The surface our binder covers is a long, mostly helical face of FlgN, a flagellar biosynthesis protein from Enterobacterales, where hydrophobic patches lie among polar and charged side chains. The binder is a 78-residue minibinder with two helices. Every structure and outcome here is computed, and none comes from a binding measurement.

Target sequence: MKTENFSSILNKLHSALIELEALLIEEVSQLRKVQINPVSLQIISDNKKQLLSTISHYDEMRKQLEVTLKITAPYKNNPRIATSWEEIVKKIKISNELNNKVAGLLALHMEKSDRLNKLVKKSGSMIPTYGANGQTETASSGKVYNLSV

Starting binder: DDDDDDDDDDDDELIKLFLKKLKHLPLDQLIKFVSILVDFLEEAIKDDDDDDDDDEENKEKLKMYKQVLKVLIKQKKN

The binder's first helix runs from target W85 and I92, past L52 and L106, to N117, while its second lies against target P38, V39 and Q42. Each trial substitutes binder residues and is compared with the baseline, the best design up to that point.

We begin with L14I, and predicted binding is improved. Leucine at this first-helix position meets only target I92, whereas isoleucine also reaches W85 and V89. Branching nearer the backbone seems to fit this hydrophobic patch better. Binder D12 also gains a hydrogen bond to the backbone of target A73. We keep I14.

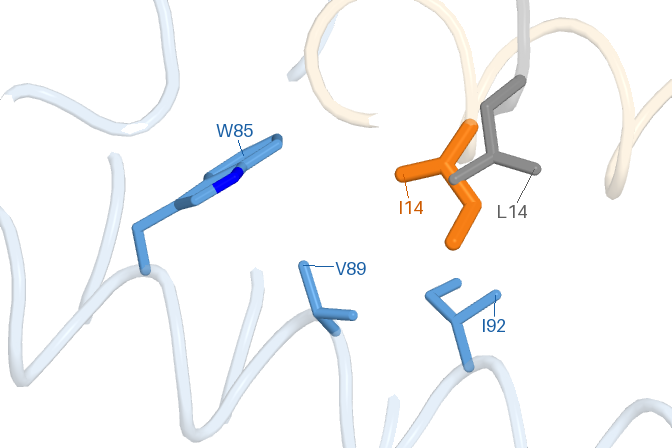
L14I beside target W85, V89 and I92, with the old side chain gray, the new one orange and target residues blue. The close-ups each come from a single predicted structure, whose polar contacts are dashed; only those that persist from model to model count as bonds in the text.

Next comes P26T/I36L/E43K, all in the first helix, which outperforms the baseline in silico. Proline only grazes the target, but threonine hydrogen-bonds to target K48 and rests against V102 and A103. L36 retains target M110 and S113, adding D114 and a backbone hydrogen bond to N117. K43 makes only fleeting contact, while binder F40 now reaches target L116 and V120. We cannot divide the credit, and all three go forward.

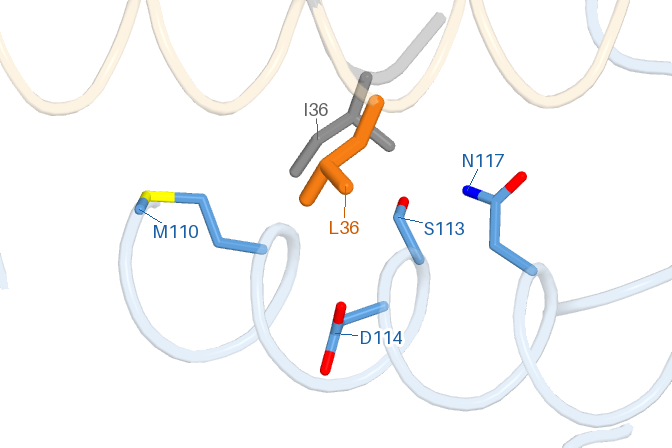
I36L with target M110, S113, D114 and N117.

With E13Y/F33N/A44E, predicted binding is greatly reduced. No reliable placement emerges, so we can reason only from the old contacts. Binder E13 forms a salt bridge with target K63, F33 nestles among target I36, L106, H109 and M110, and A44 has no lasting partner. A small, polar asparagine plausibly leaves the phenylalanine's site unfilled, though the other substitutions may contribute.

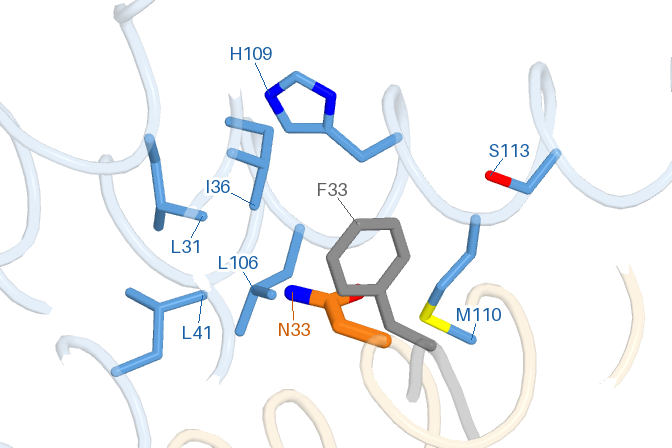
F33N, laid onto the earlier design's pose, with target I36, L106, H109 and M110.

F18Y/L22Y/L30F ranks far lower than the baseline. In the baseline, binder F18 and L22 share target L20, with I92 and L52 respectively alongside, and binder L30 meets target L41. The variant cannot be placed with confidence. Added bulk and two hydroxyls may be too much for these hydrophobic sites, but no single substitution is isolated.

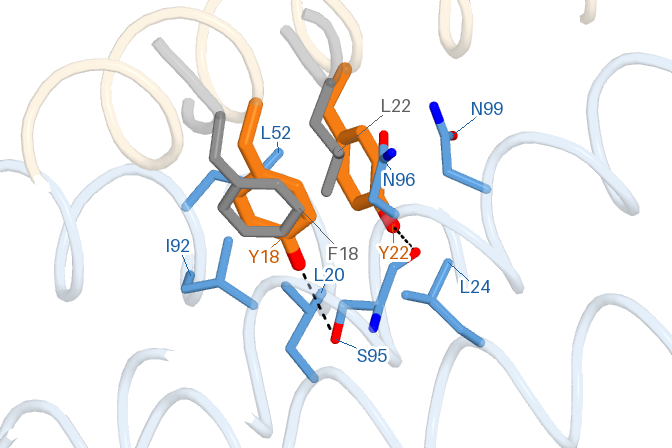
F18Y and L22Y with target L20, L52, I92 and N99.

Q29M/L37I/L72S underperforms in silico. Methionine keeps glutamine's neighbors but cannot make its hydrogen bond to the backbone of target A103. Position 37 gives up target P38, and on the second helix, serine scarcely reaches target Q42, where leucine sits snugly. Thinner packing there is one possible cause.

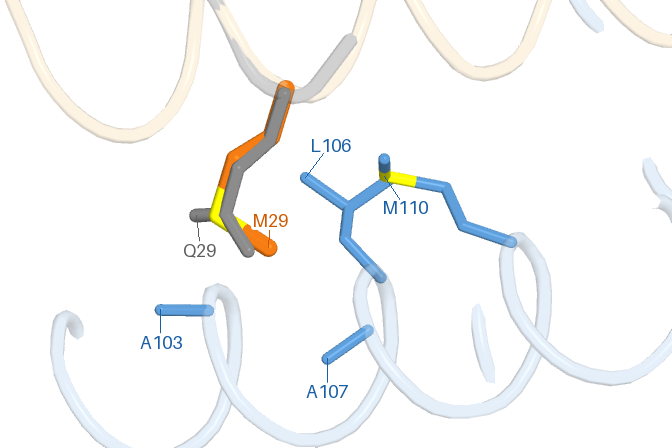
Q29M with target A103, L106, A107 and M110.

For L36I/F40Q/K43Q, predicted binding is essentially unchanged. Binder I36 holds only target M110, Q40 trades hydrophobic contacts for a hydrogen bond to target N117, and Q43 makes no lasting contact. Since positions 36 and 43 can change again at little net cost, T26 may have driven the earlier gain, though that is an inference. The baseline stays.

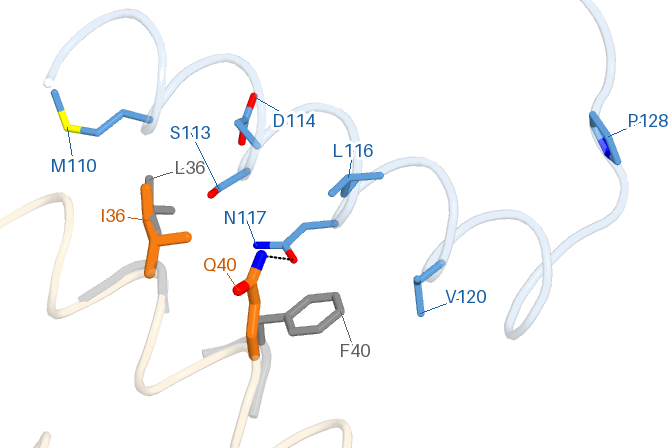
F40Q and L36I with target M110, S113, L116, N117 and V120.

D48A/M64L/N78L ranks about level with the baseline. Leucine takes over methionine's contact with target V39, a like-for-like hydrophobic exchange. Binder loop positions 48 and 78 hardly engage the target in either form.

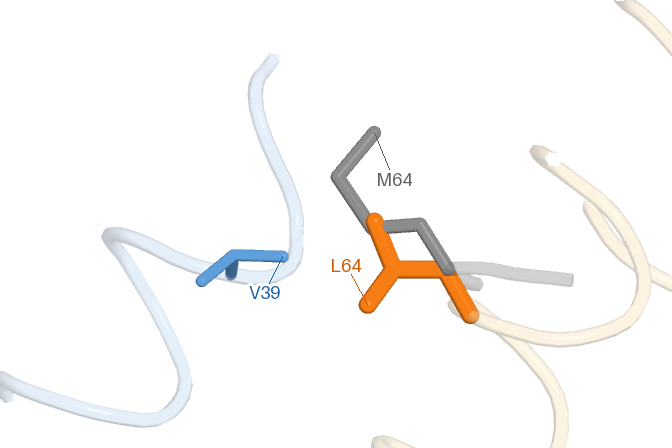
M64L beside target V39.

Now T26M/K32Y/Q75D: predicted binding is reduced. The binder shifts to a different pose. M26 lies against target K48 and K49 without threonine's hydrogen bond, and D75 loses glutamine's hydrogen bonds to target S45 and K49. Y32 extends from target M110 to I36, L41, L106 and H109, yet this broader contact apparently does not make up for the losses.

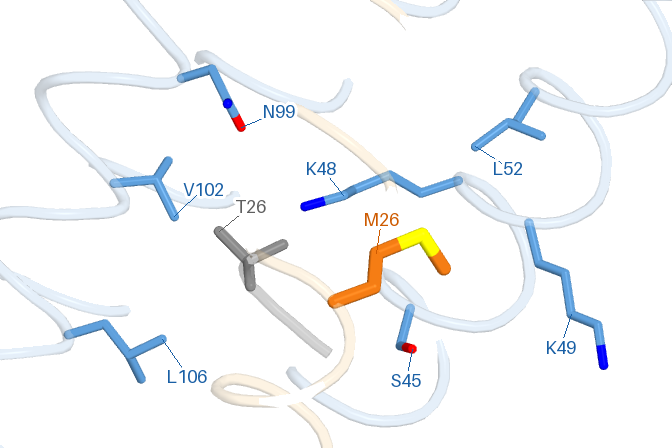
T26M with target K48, K49, V102 and L106.

K21F/F40Q/K61E underperforms by a wide margin in silico. Phenylalanine forfeits lysine's hydrogen bonds to target N96 and N100, Q40 only skims the surface, and binder K32 and L36 lose contacts too. Position 61 has no stable partner either way. F40Q has been tolerated in other company, so the aromatic ring at a polar site, the charge reversal or the combination could be responsible.

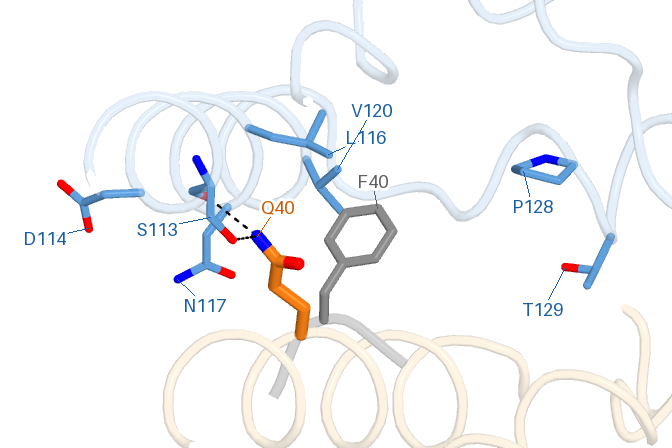
F40Q with target S113, L116, N117 and V120.

D47Q alone leaves predicted binding about the same. At the end of the first helix, both side chains merely brush target V120 and G124, so the charge here seems to matter little.

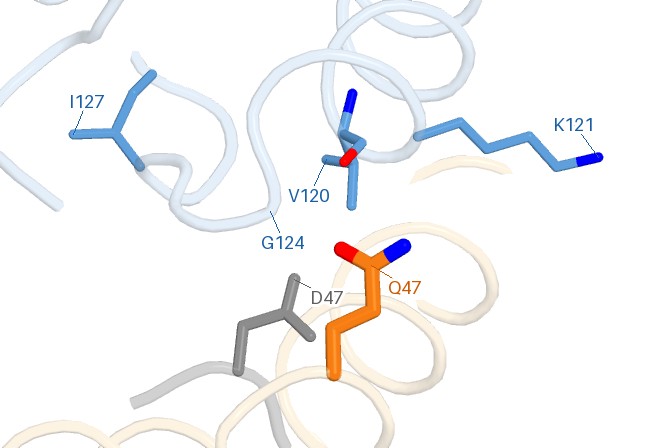
D47Q near target V120 and G124.

D11E/Q29M/F40Q performs on a par with the baseline in silico. E11 preserves aspartate's hydrogen bond to target W85, and Q40 finds one to target S113. M29 again lacks the bond to target A103 but adds contact with A107. That bond therefore looks dispensable, which shifts suspicion for the earlier Q29M/L37I/L72S result toward positions 37 and 72.

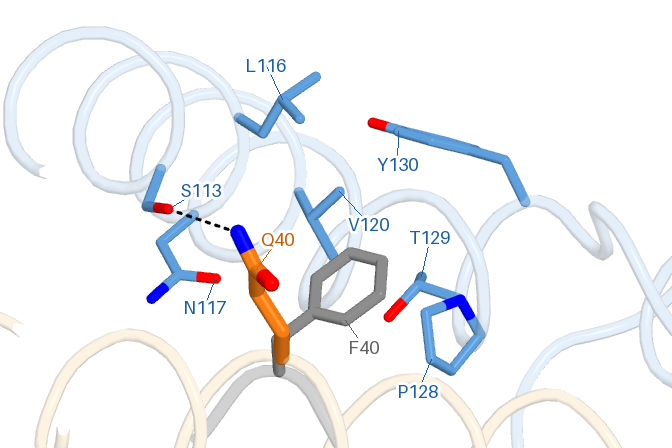
F40Q with target S113, L116, N117 and V120.

With D4S, the ranking is effectively unchanged. Neither side chain in the binder's acidic opening loop holds on to the target.

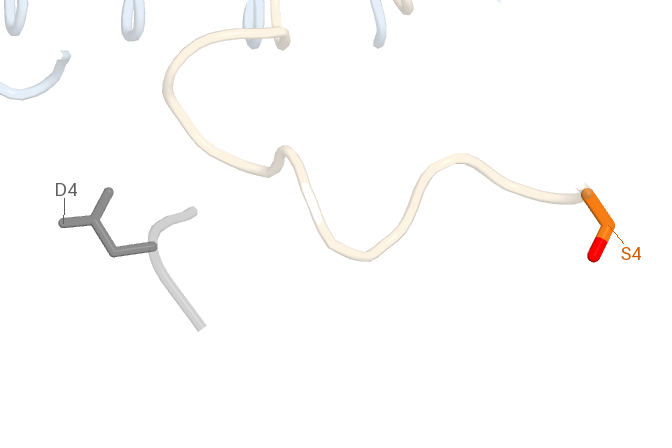
D4S, with the old binder laid onto the new pose and no target residue close enough to draw.

K21T/L37V/V71L also ranks alongside the baseline. T21 loses the bonds to target N96 and N100, V37 exchanges target P38 for V149, and L71 keeps valine's contact with target Q42. Losing lysine's hydrogen bonds is thus unlikely, by itself, to explain the large drop with K21F/F40Q/K61E. Binder E13's salt bridge also disappears without a net penalty.

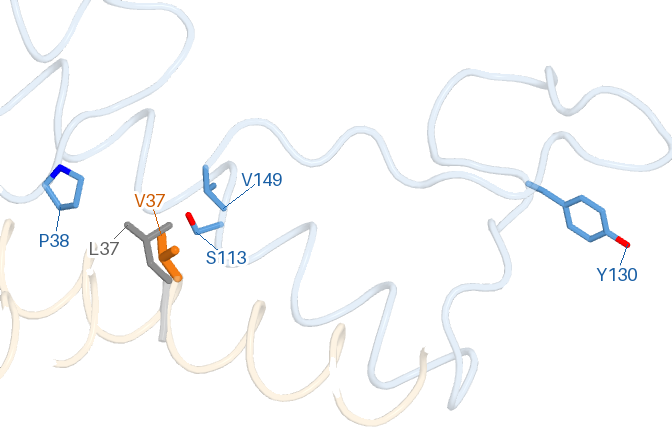
L37V with target P38, S113 and V149.

For D11Y/K23I/D47E, predicted binding is little changed. Y11 gives up the hydrogen bond to target W85 but lies against W85 and V89, and I23 meets target L52 more fully than lysine does. E47 remains peripheral. Meanwhile binder I14 loses target W85 and binder E13 its salt bridge, so gains and losses may cancel.

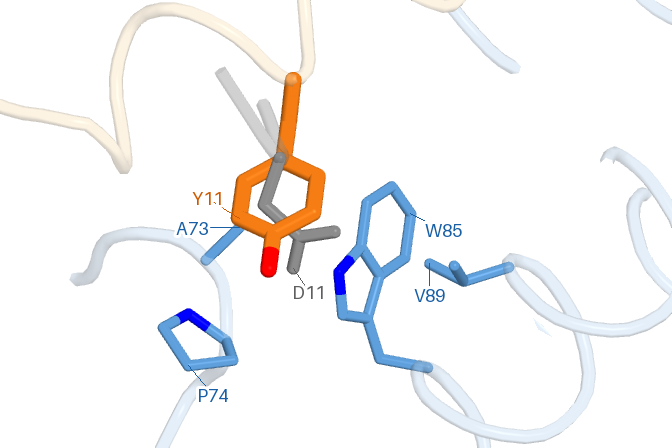
D11Y with target A73, P74, W85 and V89.

L19V/D39E/D47Q ranks higher than the baseline. Valine keeps target L52 but releases I55 and S56, while the longer E39 settles against target N117, which aspartate only grazes. Binder F18 now reaches target L17, and binder K43 hydrogen-bonds to the backbone of target N117 and meets V120. Perhaps a smaller side chain at 19 lets the helix seat better. Q47 stays marginal and was neutral alone, pointing toward the other two substitutions. All three are kept.

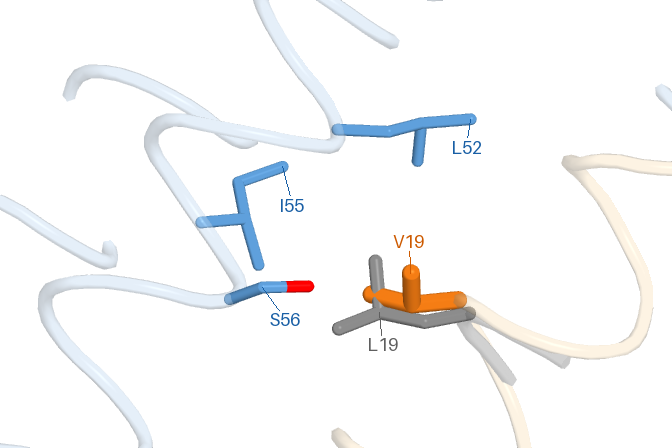
L19V with target L52, I55 and S56.

L37E matches this new baseline in silico, near enough. Leucine has only glancing contact with target P38 and S113, while glutamate hydrogen-bonds to S113. The cost of partly desolvating a charge may offset that bond, and we retain leucine.

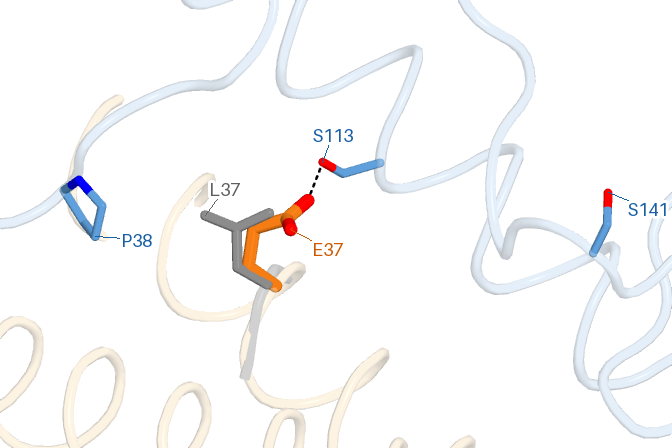
L37E with target P38, S113 and S141.

The best design overall carries L14I/L19V/P26T/I36L/D39E/E43K/D47Q. It ranks far higher than the start, and its interface is predicted with confidence.

Final binder: DDDDDDDDDDDDEIIKLFVKKLKHLTLDQLIKFVSLLVEFLEKAIKQDDDDDDDDEENKEKLKMYKQVLKVLIKQKKN

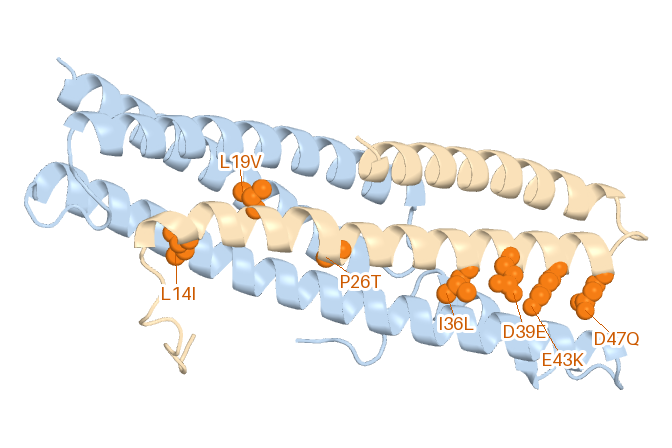
The final complex, with the target pale blue, the binder pale orange and side chains that differ from the start as orange spheres.

So what does FlgN want? The predictions favor a closely fitted hydrophobic stripe along the binder's first helix: isoleucines at 14 and 15 against target W85 and I92, F18 and L22 over target L20, a compact valine at 19 by target L52, leucine at 30 by target L41, and F33 against target L106 and M110. They also favor a small hydrogen-bonding residue at 26 facing target K48, and E39 reaching target N117. On the second helix, the preferred design keeps V68 and L72 against target Q42, and a glutamine at 75 bonded to target S45. Much of this evidence comes from grouped substitutions.

Binder positions 4, 11, 37, 40, 47 and 48 look more forgiving, and an extra contact does not guarantee better predicted binding. The predictions argue against combinations that enlarge 18, 22 and 30, put a small polar residue at 33 or 72, remove the hydrogen bonds at 26 and 75, or pair an aromatic at 21 with a charge reversal at 61.